Mutants of a minibinder against the CYB_2270 dioxygenase domain

The target was the Fe2OG dioxygenase domain of the PKHD-type hydroxylase CYB_2270 from Synechococcus sp.

Target sequence: LIHSILISCYEAGMSYGTHTDDALMLDRHQLMRTDISFTLFLSAPEDYDGGELKIESSEGEQAYKLPAGALILYPASTLHRVEPVTRGIRYAAVSWVQS

Starting binder sequence: MKIVEITIDRVEYNGSEIFELIVKDENGTLTIIALADLRSLKDAFDLIVLLYGGDKNVKLKIKVNGKEYEVYIDDDKKLLEIYLKVAKELEKR

Predicted structure:
């Protein structure tokens, strides 16, 4: 089961602080358990500065700025953030999966 | 019969290692699925089944560390067995 897709847009000066995603979300008036978060990168990495997706791993934090069309999966309980965008526009599709 | 090829590798990204699944569909279209760690490997397999499992005639060819596995996408038991073998292969450095 996949949550409805959310399109995010970060312009210069925008960021998202460190957080985990909710374990339960509303989707079209239904409550959904969210097990996995994913980010599908829509902007090419050369089209914006900053805006790295930072994800906490066992060896510390890692930054991701993948090519347009690539996606990354991580558990919804994982701490992550989006670094400030300092140039351009970062578009991404974000959704959640119930396993 | 449709064949979806999945190549799974540990790759370098920004001075660190990640896991990468390159999924090549029957039309040759590539999809890149990245994992920060192996906790998400089963979920990547589940996503592939969700994306391609609407068609009964799909075979997965899974390549990791020079080993190949084949499974019909609707064979849940064998797919789980292959997932466990793939996870073990990816734990090797």
């Amino acid at each position: 089961l996949i949550h409805s897709i959310l399109i995010s847009c970060y312009e210069a000066g925008m960021s998202y602080g460190t957080h985990t995603d909710d374990a339960l979300m509303l989707d079209r008036h239904q409550l959904m358990r969210t097990d996995i978060s994913f980010t599908l990168f829509l902007s090419a990495p050369e089209d914006y500065d900053g805006g790295e997706l930072k994800i906490e791993s066992s060896e510390g934090e890692q930054a991701y700025k993948l090519p347009a069309g690539a996606l990354i999966l991580y558990p919804a309980s994982t701490l992550h953030r989006v670094e400030p965008v300092t140039r351009g526009i970062r578009y991404a599709a974000v959704s959640w999966v119930q396993s | 019969m449709k064949i979806v090829e999945i190549t799974i590798d540990r790759v370098e990204y920004n001075g660190s290692e990640i896991f990468e699944l390159i999924v090549k569909d029957e039309n040759g279209t590539l999809t890149i699925i990245a994992l920060a760690d192996l906790r998400s490997l089963k979920d990547a397999f589940d996503l592939i089944v969700l994306l391609y499992g609407g068609d009964k005639n799909v075979k997965l060819k899974i390549k990791v560390n020079g080993k190949e596995y084949e499974v019909y996408i609707d064979d849940d038991k064998k797919l789980l067995e292959i997932y466990l073998k793939v996870a073990k292969e990816l734990e090797k450095r």

Every structure and effect on binding here is a prediction model's presumably sensible estimate, and nothing was measured.

The first mutant had threonine in place of Arg39 and asparagine in place of Leu47, both in the binder's first helix. The predicted effect was negative. Neither it nor the starting design could be placed reliably on the target, so contacts offered no explanation. The starting design stayed as the parent.

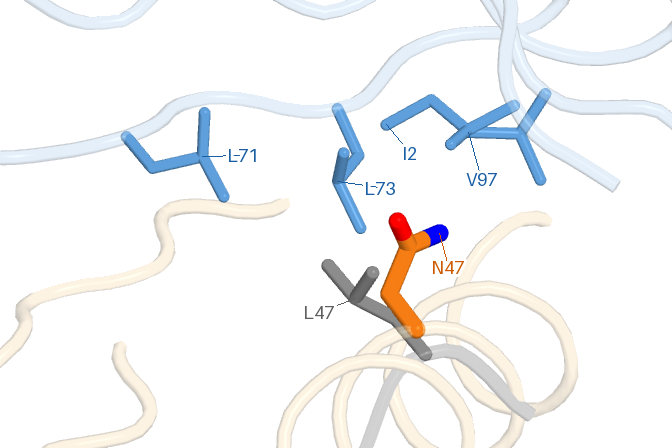
Asparagine (orange) in place of binder Leu47 (gray), with target Ile2, Leu71, Leu73 and Val97 in blue. In every panel, a dashed line is a polar contact in that particular model; the description keeps to bonds found in a majority of the models.

Glutamine in place of Ile18, in the binder's second strand, together with phenylalanine in place of Leu47, had a neutral predicted effect. With a more polar strand and an aromatic ring on the helix, the binding mode was still uncertain. Neither swap was kept.

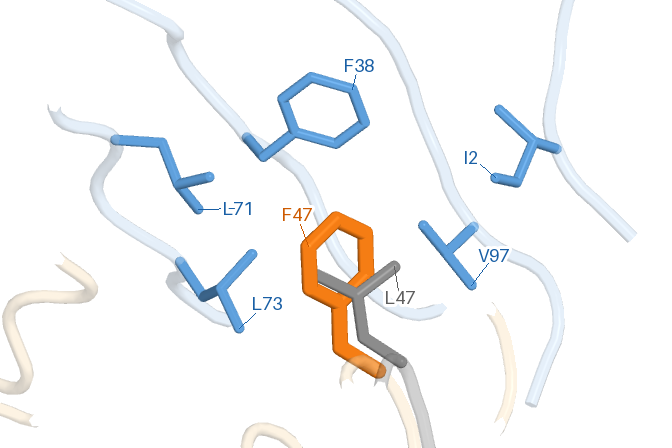
Phenylalanine in place of binder Leu47, with target Ile2, Phe38, Leu71 and Leu73.

With arginine in place of Ser40 in the binder's first helix, the predicted effect was again negligible. The long, positively charged side chain brought no convincing fit to the target, and the parent was unchanged.

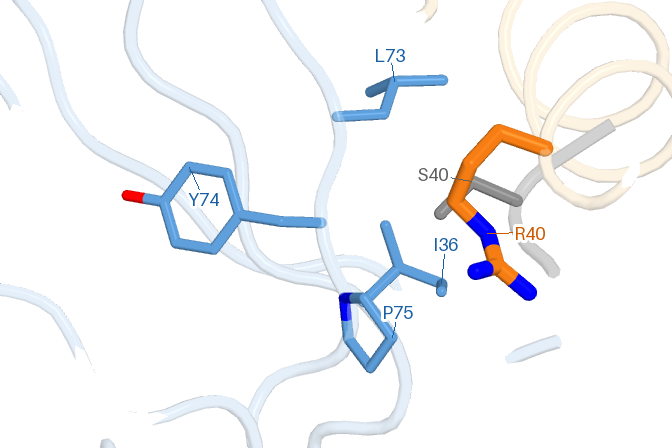
Arginine in place of binder Ser40, with target Ile36, Leu73, Tyr74 and Pro75.

Next came tyrosine in place of Ala34, in the binder's third strand, and lysine in place of Ala44, in its first helix. Their predicted effect was negative. Both added bulk, but without a dependable complex the cause could not be traced.

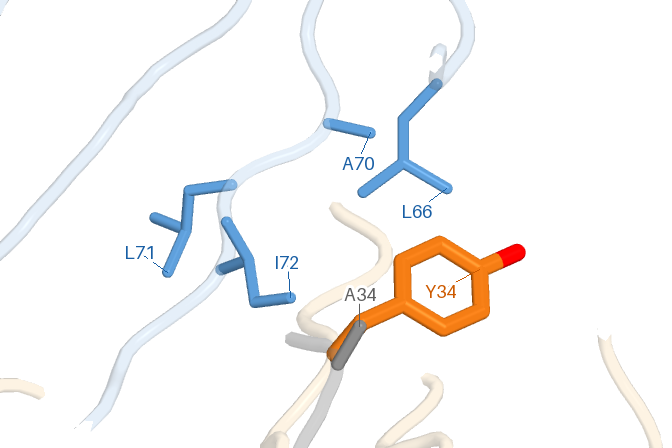
Tyrosine in place of binder Ala34, with target Leu66, Ala70, Leu71 and Ile72.

Glutamate went in place of both Ile3, in the binder's first strand, and Asp37, in a loop. The predicted effect was strongly positive, and the binder now took a well-defined position on the target. Neither glutamate held a steady contact there, so the benefit may have been indirect, perhaps through the binder's own fold. The two swaps were not tested apart, and this mutant became the parent.

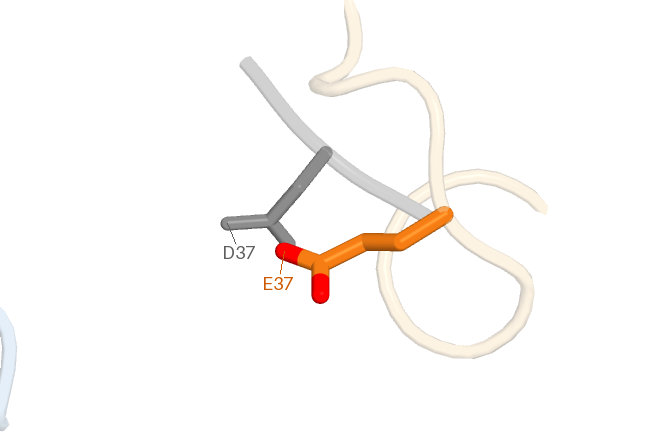
Glutamate in place of binder Asp37, with no target residue near enough to draw.

Glutamine in place of Asp43, in the binder's first helix, had a strongly negative predicted effect. The aspartate had rested against target Ile36, whereas the mutant lost its defined placement altogether. Glutamine is longer and uncharged, so size or charge may have mattered, though the contact with an isoleucine did not account for so large a loss.

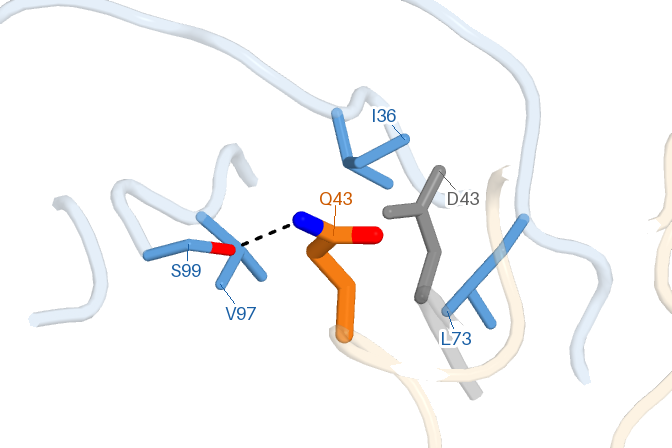
Glutamine in place of binder Asp43, with target Ile36, Leu73, Val97 and Ser99.

For arginine in place of Leu79, in the binder's second helix, the predicted effect was positive. Neither residue consistently touched the target, leaving the gain unexplained by contacts. Arginine may suit a solvent-facing position better than leucine does. The swap was carried into the new parent.

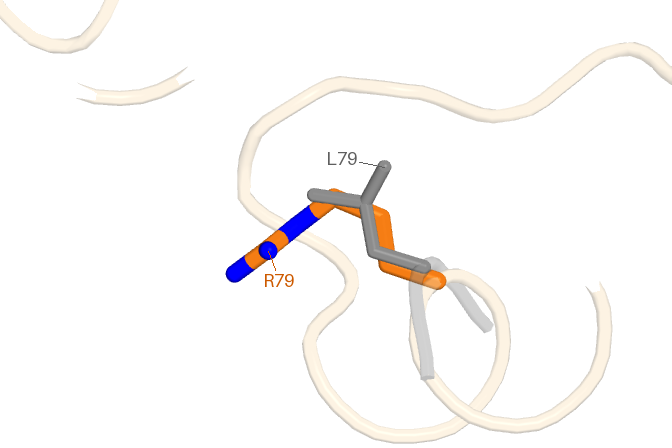
Arginine in place of binder Leu79, with no target residue within drawing range.

The next mutant combined aspartate in place of Glu37, in the binder's loop, with arginine in place of Lys42, in its first helix. The predicted effect was strongly negative. Neither parent residue had a steady target contact and both swaps preserved charge, yet the complex became uncertain. Undoing the earlier loop swap was a plausible cause, but the arginine could not be ruled out.

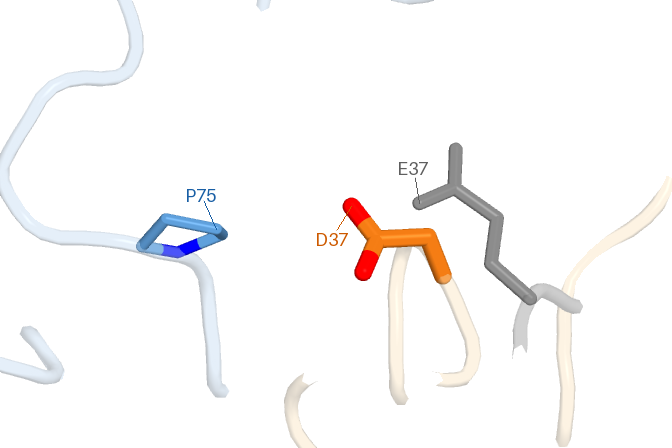
Aspartate in place of binder Glu37, with target Pro75.

Alanine in place of Ser16 and glutamate in place of Leu35, in the binder's second and third strands, gave a roughly neutral predicted effect. The serine's hydrogen bond to target Gln62 gave way to a faint touch from alanine. The leucine had packed against target Tyr64, while the glutamate hydrogen-bonded to target Ser58, and binder Ala34 gained contact with target Leu73. Gains and losses may have cancelled, or each may have been small. The parent was retained.

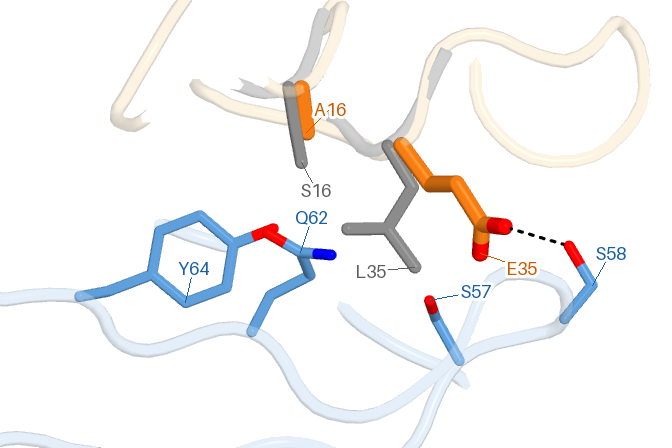
Glutamate in place of binder Leu35 and alanine in place of binder Ser16, with target Ser57, Ser58, Gln62 and Tyr64.

Arginine in place of Glu20, in the binder's second strand, was paired with leucine in place of Ala36, in a loop. Here the predicted effect was large and negative. Neither original residue steadily engaged the target, and the mutant could not be docked with confidence. The charge reversal or the added bulk may have disturbed the binder's shape.

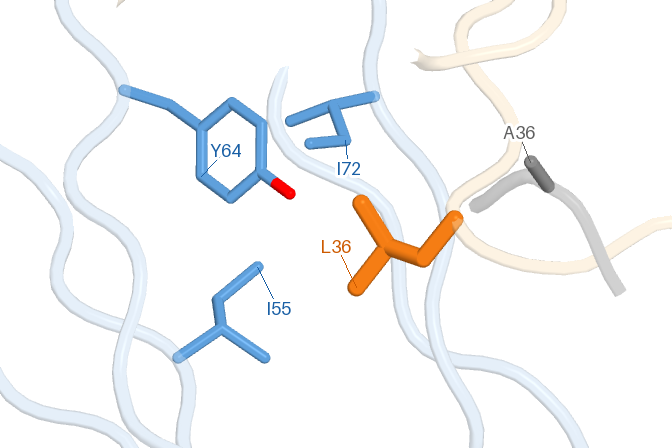
Leucine in place of binder Ala36, overlaid on the parent's pose, with target Ile55, Tyr64 and Ile72.

Glutamate in place of binder Leu35 was tried again, now with asparagine in place of Ser40 in the first helix, and the predicted effect was positive. Where leucine had leaned on target Tyr64, glutamate lightly brushed target Ile55, Ser57, Gln62 and Tyr64, a partly polar patch that may suit a flexible chain with a charged tip. The serine had grazed target Leu73, and the asparagine also reached target Pro75. Binder Ile32 and Ala34 both gained packing against target Leu73, suggesting a better-seated third strand. Neither swap could be credited alone, and both passed into the new parent.

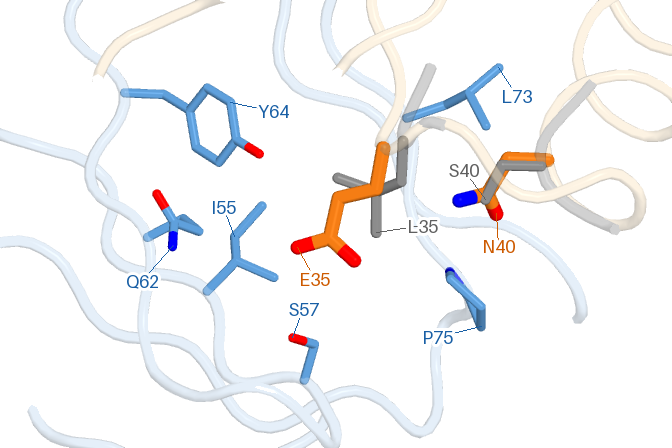
Glutamate in place of binder Leu35 and asparagine in place of binder Ser40, with target Ile55, Ser57, Gln62, Tyr64, Leu73 and Pro75.

Threonine in place of binder Glu35 produced a strongly negative predicted effect. The glutamate's spread of light contacts became glancing ones with target Tyr64 and Leu73. Elsewhere, binder Leu30 lost its packing against target Leu71, binder Ile32 its packing against target Leu73, and binder Asp46 its hydrogen bond to target Ser99. Threonine is shorter than glutamate or leucine and branches next to the backbone, which may have shifted how the strand sat.

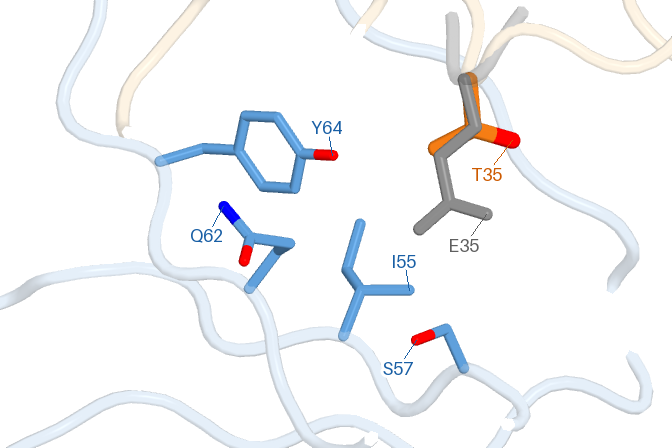
Threonine in place of binder Glu35, with target Ile55, Ser57, Gln62 and Tyr64.

With aspartate in place of binder Glu35 and phenylalanine in place of Leu50, in the first helix, the predicted effect was strongly negative. Aspartate kept the charge but only skimmed target Ser57 and Tyr64, no longer reaching target Ile55 or Gln62. Phenylalanine kept the leucine's contact with target Ile2 and added target Leu1. The result fitted a need for length at binder position 35, although the bulky ring could also have been responsible.

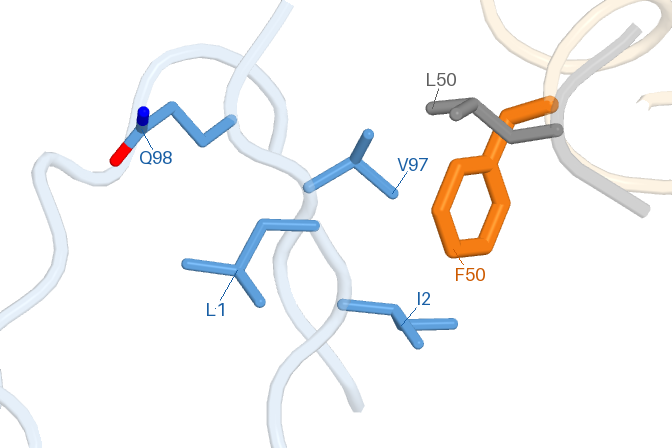
Phenylalanine in place of binder Leu50, with target Leu1, Ile2, Val97 and Gln98.

Asparagine in place of binder Ser16 had essentially no predicted effect. Like serine, it hydrogen-bonded to target Gln62, and it also packed against that residue. The extra contact apparently added little, and serine stayed.

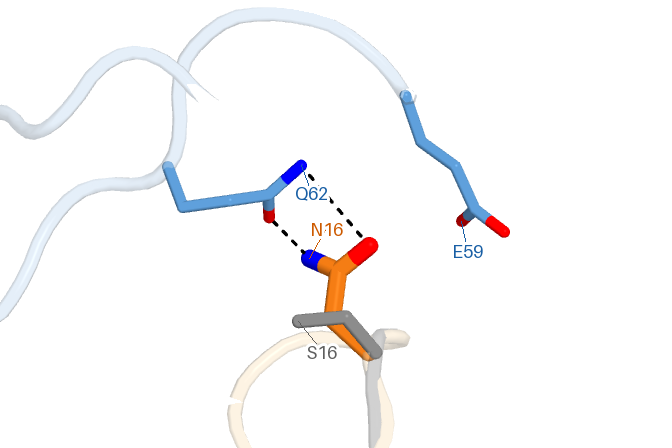
Asparagine in place of binder Ser16, with target Glu59 and Gln62.

For isoleucine in place of Arg39, in the binder's first helix, the predicted effect was negative. Arginine had lain against target Pro75, while isoleucine made no lasting target contact. Arginine's long aliphatic stem can pack on a proline ring, and the shorter isoleucine, though hydrophobic, probably could not reach.

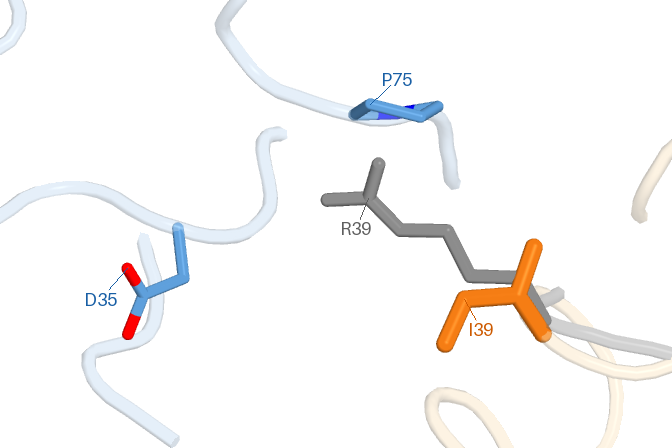
Isoleucine in place of binder Arg39, with target Asp35 and Pro75.

Another mutant carried tyrosine in place of Ile33, in the binder's third strand, and valine in place of Asp43, in its first helix. Its predicted effect was strongly negative. Tyrosine preserved the backbone hydrogen bonds to target Leu71 and Leu73 and the packing against target Leu66 and Ile72, and added target Ala70. Valine still met target Ile36, and binder Leu47 gained contact with target Ile2. However, binder Ala34, Arg39 and Asp46 lost their respective contacts with target Leu73, Pro75 and Ser99. The interface seemed to have shifted, and either swap could have caused it.

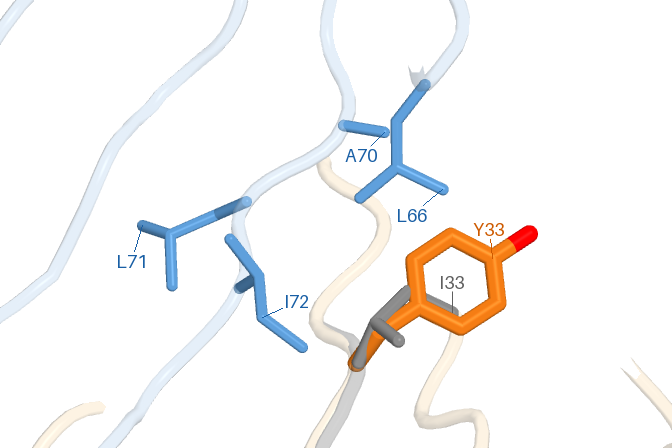
Tyrosine in place of binder Ile33, with target Leu66, Ala70, Leu71 and Ile72.

Glutamate in place of Ala34 and leucine in place of Glu35, neighbours in the binder's third strand, had a large negative predicted effect. The alanine had packed against target Leu73 and the parent's glutamate had brushed the patch around target Tyr64, but the mutant had no reliable binding mode. Earlier parents had docked with leucine at position 35, so suspicion fell on the new charge beside hydrophobic target Leu73, though that swap was not isolated.

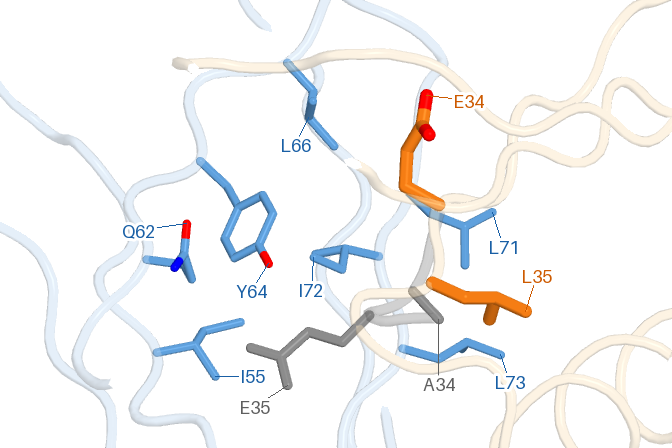
Glutamate in place of binder Ala34 and leucine in place of binder Glu35, with target Ile55, Gln62, Tyr64, Ile72 and Leu73.

With glutamine in place of binder Ser16, the predicted effect was neutral. Packing against target Gln62 replaced the serine's hydrogen bond to it, which suggested that this bond was dispensable. The parent was kept.

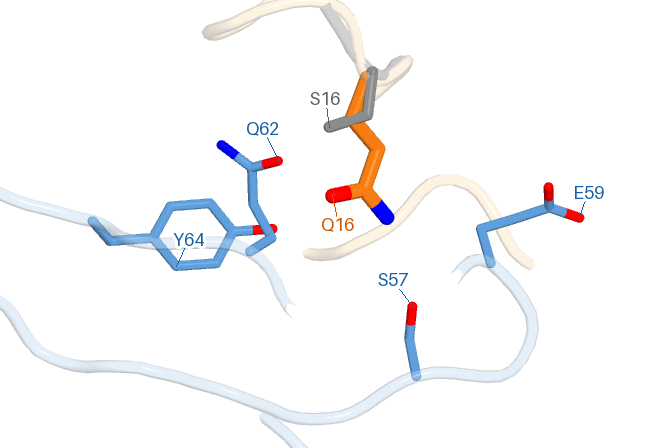
Glutamine in place of binder Ser16, with target Ser57, Glu59, Gln62 and Tyr64.

The best design overall had glutamate in place of each of Ile3, Leu35 and Asp37, asparagine in place of Ser40, and arginine in place of Leu79. Relative to the start, their combined predicted effect was strongly positive, and the interface was modelled with confidence.

Final binder sequence: MKEVEITIDRVEYNGSEIFELIVKDENGTLTIIAEAELRNLKDAFDLIVLLYGGDKNVKLKIKVNGKEYEVYIDDDKKRLEIYLKVAKELEKR

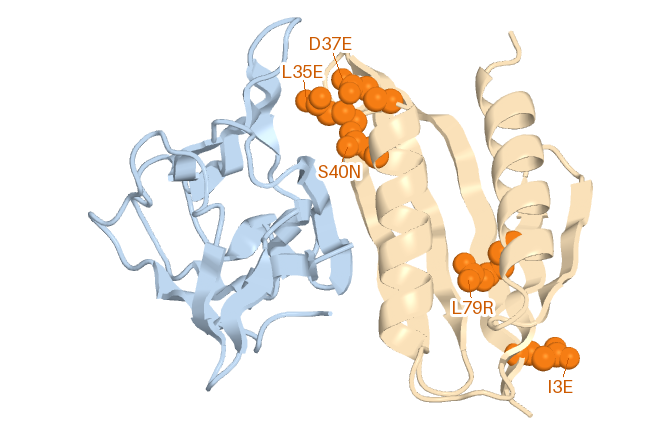
The final complex, with the target in pale blue, the binder in pale orange and the side chains that differ from the start as orange spheres.

The predictions favored a binder that paired a strand with the target's strand from Ala70 to Leu73. Binder Thr31 and Ile33 supplied the backbone hydrogen bonds. Aliphatic side chains covered both sides, with binder Leu30, Ile32 and Ala34 over target Leu71 and Leu73, and binder Ile33 against target Leu66 and Ile72. The first helix extended the hydrophobic surface, placing Leu47 on target Phe38 and Leu71, and Leu50 on target Ile2.

Around that core, the predictions favored a long side chain at binder position 39 to reach target Pro75, aspartate at binder position 43 beside target Ile36, and glutamate over shorter residues at binder position 35. Binder Tyr13 packed against target Tyr64 and Leu66, and binder Tyr13, Asn14 and Asp46 added hydrogen bonds, though none of these was varied. Binder position 16 tolerated several side chains. Positions without steady target contacts also mattered, with arginine favored at binder position 79 and the glutamate pair at 3 and 37.

The predictions argued against threonine at binder position 35, isoleucine at 39 and glutamine at 43. More tentatively, since these came in paired swaps, they argued against aromatic rings at 33 or 50, bulk or charge at 34, leucine at 36, aspartate at 35 or 37, and asparagine at 47. They favored keeping the strand and helix seated together over adding a local contact.